A binder to this site on immunity protein 35 of a Nocardia polymorphic toxin system had to cover hydrophobic patches spread over a helix, a strand and nearby loops, while accommodating the charges and exposed backbone among them. All structures and effects on binding described here were computed, not measured.

Target: MSESESTEHSGGDLRLARVYDARDRRGLPIIDRPPVDPQLHEALLTYLEAAPVVLAARSLDIDEFAPDDRDVPMNYRTDGTWIWSGSVPHYLRKHGLPPEPGLVDHIRARDFQLPEVDEHTKDRAVSVITGP

Starting nanobody, numbered sequentially along the chain: QVQLQESGGGLVQAGGSLRLSCKASGITFSSYITTWYRQAPGKERELVALILFDGTTYTVDSVKGRFTISRDNVQNTVYLEMNNLKPEDTAVYYCNALDLRNRPSYWGQGTQVTVSS

Co-folded model of the target and the binder:
């Protein structure tokens, strides 16, 4: 059975943040992003970890930047505009790795104020995470 | 080669029940996120329910309490138990298997569910 291209009706309101930018020749993740302003670090973590969870598993994933550790949350959160993996705040906290710049800019533009997210928007977020 | 085969669709009266099955070959469902989608004529495909590697389930609000997703790892089969069916549940139902770290996903061919009033 042939499949339609996944981008046919994409371009909606919700954007899934990339955890990393690329992989090197050995398959290891690369993050090449501006560092987070240290004065914003705790406020950013607070926002990223307070948004409602829309999808979660109980198991933990390996830390691709410390592969002996299996401590990365396997969940996703949304604020109604962006969707991000629990690895995003985890890597920021543990490794100082910056989130995608567009997400950081978005949170700053909101003055770190988390909006209410209705159930229809949460359903759409799950669809974006699992969709083609 | 990977194949997903849906079955269990058909015609049912409103208030009735159906159980859809999705049987996999070439993959093991316990290593994948398995999702049921549906598409009604003239509408976009929508998520219905999913089950994660560890058995955690999610069901969209519009069918919560009426539909239940489950997995039988011995039979390598995912089920969608549909109760109290309504005419608005009429659609082609598709099974999808996704490894969240790697793409692409795998799709079945779909099974028709028709709910008459």
């Amino acid at each position: 059975m042939s499949e339609s291209e996944s981008t046919e009706h994409s371009g909606g309101d919700l954007r899934l943040a990339r955890v990393y930018d690329a992989r090197d020749r050995r398959g290891l993740p690369i993050i090449d992003r501006p560092p987070v302003d240290p004065q914003l670090h705790e406020a950013l973590l607070t926002y990223l970890e307070a948004a409602p969870v829309v999808l979660a598993a109980r198991s933990l994933d390996i830390d691709e930047f410390a592969p002996d550790d299996r401590d990365v949350p396997m969940n996703y959160r949304t604020d109604g505009t962006w969707i991000w993996s629990g690895s995003v705040p985890h890597y920021l906290r543990k490794h100082g790795l910056p989130p995608e710049p567009g997400l950081v800019d978005h949170i700053r533009a909101r003055d770190f104020q988390l909006p209410e997210v209705d159930e229809h928007t949460k359903d759409r977020a799950v669809s974006v995470i699992t969709g083609p | 080669q990977v194949q997903l085969q849906e079955s269990g669709g058909g015609l049912v009266q409103a208030g009735g029940s159906l159980r859809l099955s999705c049987k996999a070959s070439g993959i093991t469902f316990s290593s994948y996120i398995t999702t049921w989608y549906r598409q009604a004529p003239g509408k976009e495909r929508e998520l219905v329910a999913l089950i994660l590697f560890d058995g955690t389930t999610y069901t969209v609000d519009s069918v919560k309490g009426r539909f239940t997703i489950s997995r039988d790892n011995v039979q390598n089969t995912v089920y969608l138990e549909m109760n109290n069916l309504k005419p608005e549940d009429t659609a082609v139902y598709y099974c999808n298997a996704l490894d969240l770290r790697n793409r692409p996903s795998y799709w079945g061919q779909g099974t028709q569910v028709t709910v008459s009033s």

The first design made the swap L50N in CDR2 of the starting template, where the leucine lay against target L55 and T130. The L50N variant was predicted to bind far worse. It could not be placed reliably, perhaps because a polar amide suited this largely nonpolar patch poorly.

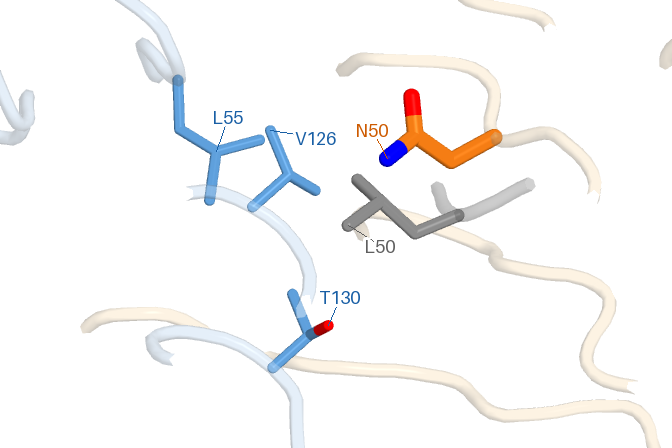
L50N beside target L55, V126 and T130, with the old side chain gray, the new one orange and target residues blue. Throughout, dashed lines are the polar contacts of just the one model drawn; the text follows the consensus of the predictions, so the two can differ.

L50I+L100A changed that same leucine and shortened CDR3's L100, which touched target Y76. According to the structural model, the pair greatly decreased binding. No dependable complex emerged, so the effects of isoleucine's branching and alanine's smaller surface remained unresolved.

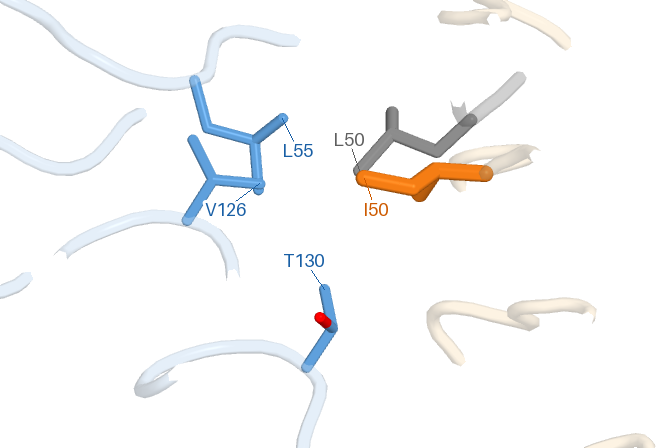
L50I beside target L55, V126 and T130.

D54N+Y58G altered two CDR2 residues. D54 touched target A57 and hydrogen-bonded to the backbone of R58 and S59, while binder Y58 bonded to target D123 and covered V126. The combination was likely a major setback. Its placement was uncertain, but removing a charge and an aromatic ring plausibly weakened both attachments.

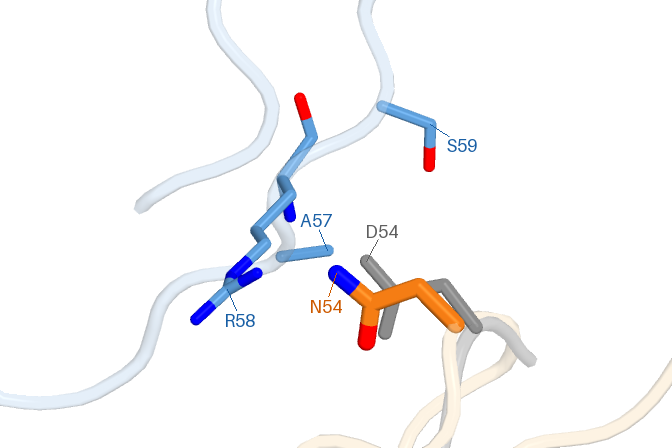
D54N, overlaid on the earlier design's pose, near target A57, R58 and S59.

F53W enlarged the CDR2 ring resting on target M74. The substitution enhanced predicted affinity and entered the template. W53 kept the methionine contact, and its broader indole probably offered that flexible side chain more surface.

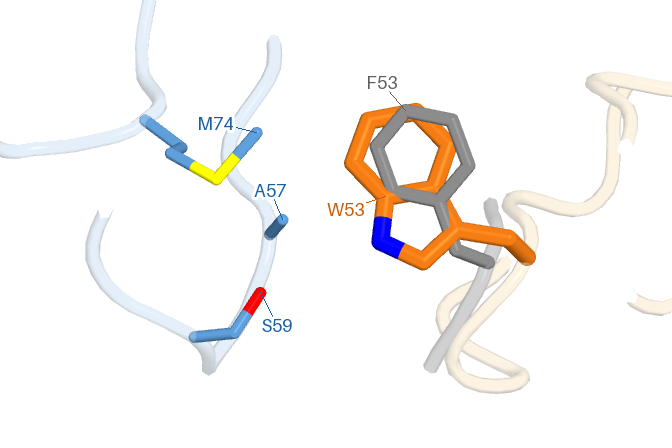
F53W with target A57, S59 and M74.

T56D+L98N replaced CDR2's T56, which grazed target A56, A57 and R58, and CDR3's L98, which leaned on target T130. In the model, this variant behaved as a compromised binder. Neither new residue held a steady contact, binder L50 left target T130, and binder D61 lost a backbone hydrogen bond to target D123, now facing it as a like charge. Reduced nonpolar cover of T130 may have contributed.

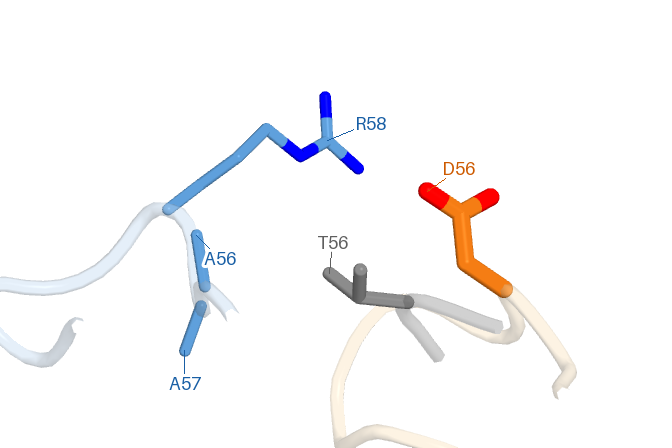
T56D alongside target A56, A57 and R58.

D54T changed only the aspartate that touched target A57 and bonded to the backbone of target R58. The variant was predicted to bind much worse. No trustworthy pose resulted. A carboxylate accepts hydrogen bonds well from backbone amides, and threonine's shorter, neutral side chain presumably could not substitute.

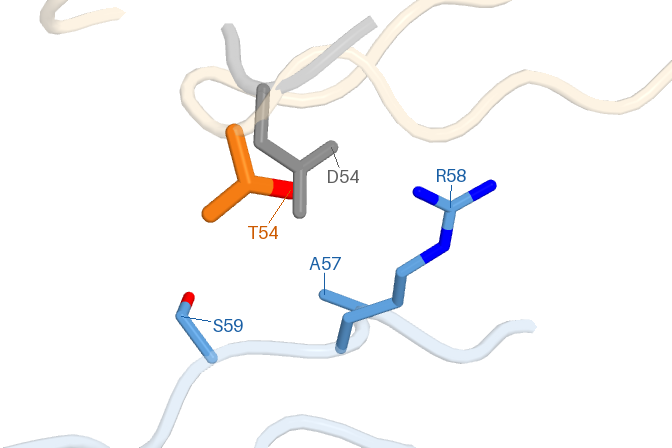
D54T at target A57, R58 and S59.

L50I+L52I exchanged two CDR2 leucines for their isomer, one against target L55 and T130, the other against A57. According to the structural model, this sharply decreased binding. The complex was too uncertain to read, but with hydrophobicity nearly unchanged, branching close to the backbone was the likely difficulty.

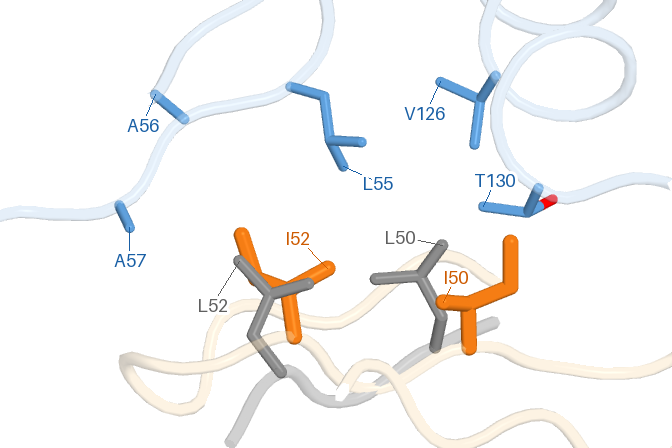
L50I+L52I among target L55, A56, A57, V126 and T130.

T56Y put a ring where the binder's threonine only brushed target A56, A57 and R58. It was likely a setback. Y56 nevertheless settled against target L55, A56 and A57, and binder D54 gained a hydrogen bond to target S59, so the contacts did not explain the result.

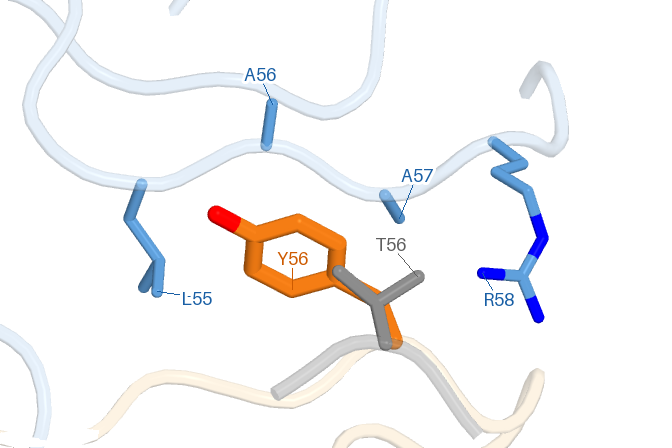
T56Y beside target L55, A56, A57 and R58.

Y58W enlarged the binder tyrosine that covered target L55 and V126 and hydrogen-bonded to D123. The substitution reduced predicted affinity. W58 lay on target D123 and V126 without that bond or the L55 contact, and binder D61 also lost its backbone bond to D123. Extra ring area apparently could not replace a well-placed hydroxyl.

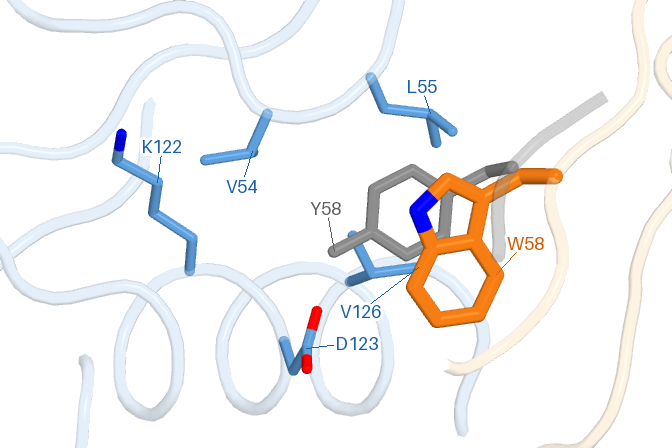
Y58W with target V54, L55, K122, D123 and V126.

Y58R put a positive charge in place of that same tyrosine, beside target D123. The modelled variant behaved as a weaker binder. The arginine formed a salt bridge with D123 and bonded to the backbone of target V54, but the ring's packing disappeared, as did hydrogen bonds from binder D54 and D61. Charge pairing seemingly did not repay those losses.

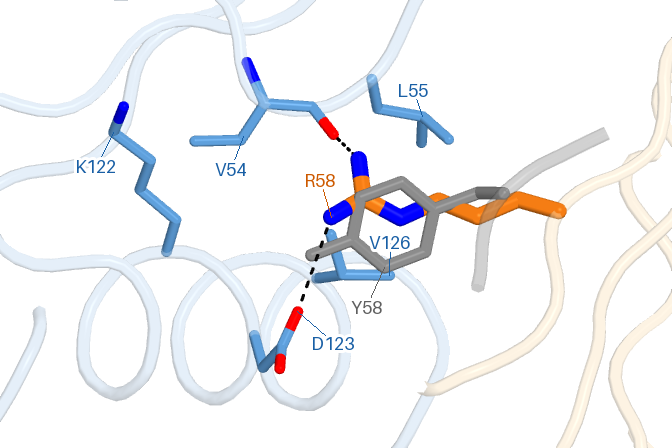
Y58R with target V54, L55, K122, D123 and V126.

W53S+D99S removed the indole resting on target M74 and a CDR3 carboxylate with no lasting target contact. The variant was predicted to bind far worse. It gave no reliable pose. Uncovering M74 was a plausible cause, although D99 might have helped shape its own loop.

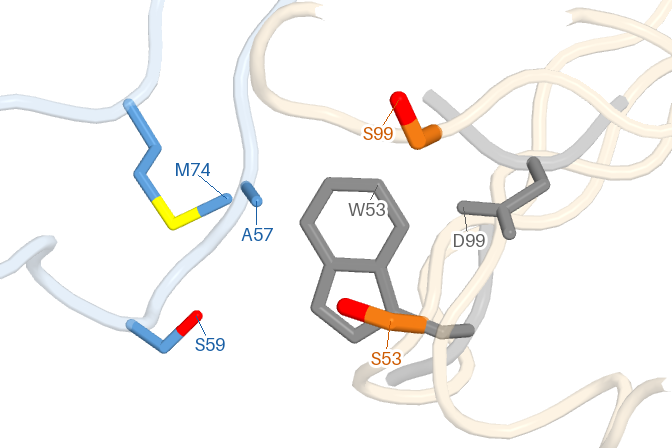
W53S+D99S with target A57, S59 and M74.

L100R replaced a CDR3 leucine that had no persistent target contact in this template. According to the structural model, it greatly increased binding, and it was carried forward. R100 lay against target M74, while binder L50 lost contact with target L55. Arginine's reach and attraction to nearby target D61 may have helped, though R100 showed no salt bridge.

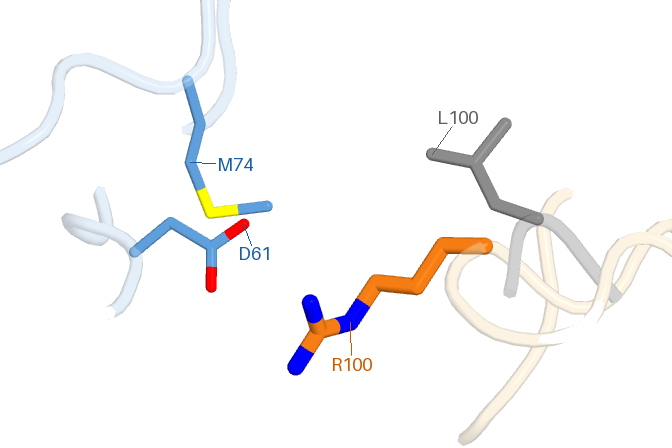
L100R near target D61 and M74.

R100P exchanged that arginine on target M74 for proline. The swap was likely a large step backward. P100 touched target Y76 instead, and despite gains elsewhere, binder L50 left target T130 and binder D54 and D61 lost backbone hydrogen bonds. Proline's rigidity may have redirected CDR3 and shifted the interface.

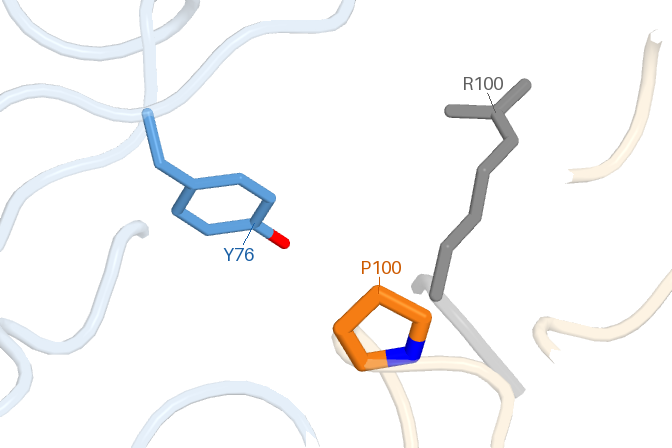
R100P near target Y76, with the old binder overlaid on the new pose.

T56M+R103T replaced binder T56, by then hydrogen-bonded to target R58, and CDR3's R103, which skimmed target I129 and G131. Together the substitutions enhanced predicted affinity, and both joined the template. M56 rested on target A57 and R58, while T103 made no steady contact. Binder D54 gained a bond to the backbone of target S59, and binder R101 lost its salt bridge to target D61. Flexible methionine may have fitted this loop better than tyrosine or aspartate, but neither swap was tested alone.

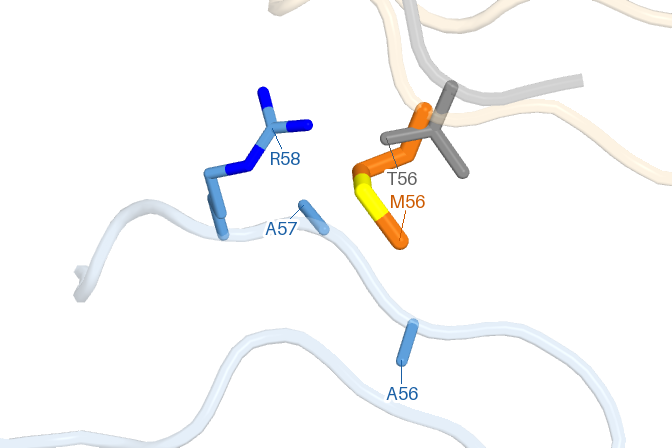
T56M alongside target A56, A57 and R58.

I33S+D54Q changed CDR1's I33, lightly touching target T130, and the aspartate that contacted target A57 and the backbone of R58 and S59. In the model, the variant behaved as a severely compromised binder. Its position was uncertain. Loss of the carboxylate fitted the other results at position 54, though I33S could have contributed.

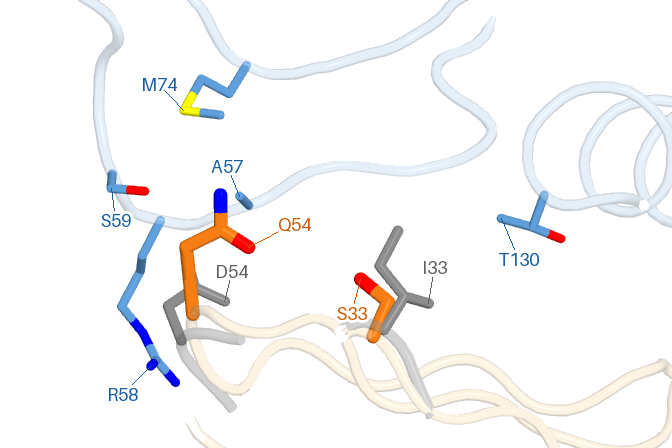
I33S+D54Q, overlaid on the earlier design's pose, with target A57, R58, S59, M74 and T130.

The best design carried F53W+T56M+L100R+R103T. It had a confidently modelled interface and was predicted to bind far better than the starting nanobody.

Final sequence: QVQLQESGGGLVQAGGSLRLSCKASGITFSSYITTWYRQAPGKERELVALILWDGMTYTVDSVKGRFTISRDNVQNTVYLEMNNLKPEDTAVYYCNALDRRNTPSYWGQGTQVTVSS

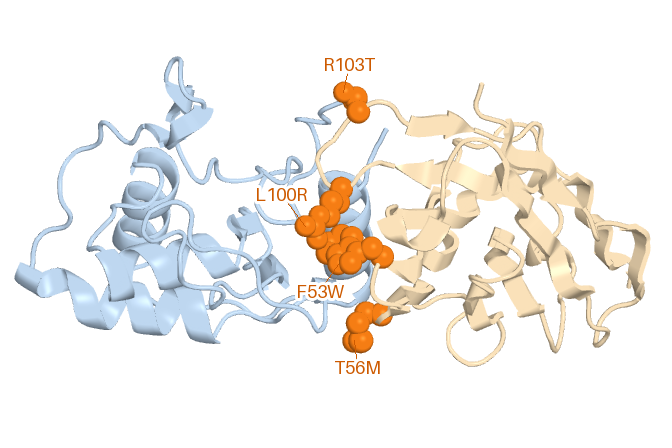
The whole final complex, with the target pale blue, the binder pale orange and side chains differing from the start as orange spheres.

Overall, the predictions favored an interface carried by CDR2: aspartate at 54 for the backbone of target R58 and S59, a large aromatic at 53 for target M74, and tyrosine at 58 for both target D123 and V126. Binder leucines 50 and 98 covered target T130, and leucine 52 covered A57. Framework Y37, L47, V60, D61 and W107 contacted the target's final helix and tail but were never varied.

The predictions also favored arginine at 100, although its M74 contact was not evident in the final complex, and methionine at 56 together with threonine at 103. They disfavored replacing binder D54 or Y58, or placing asparagine at 50, tyrosine at 56 or proline at 100, and both combinations containing isoleucine at 50 fared poorly.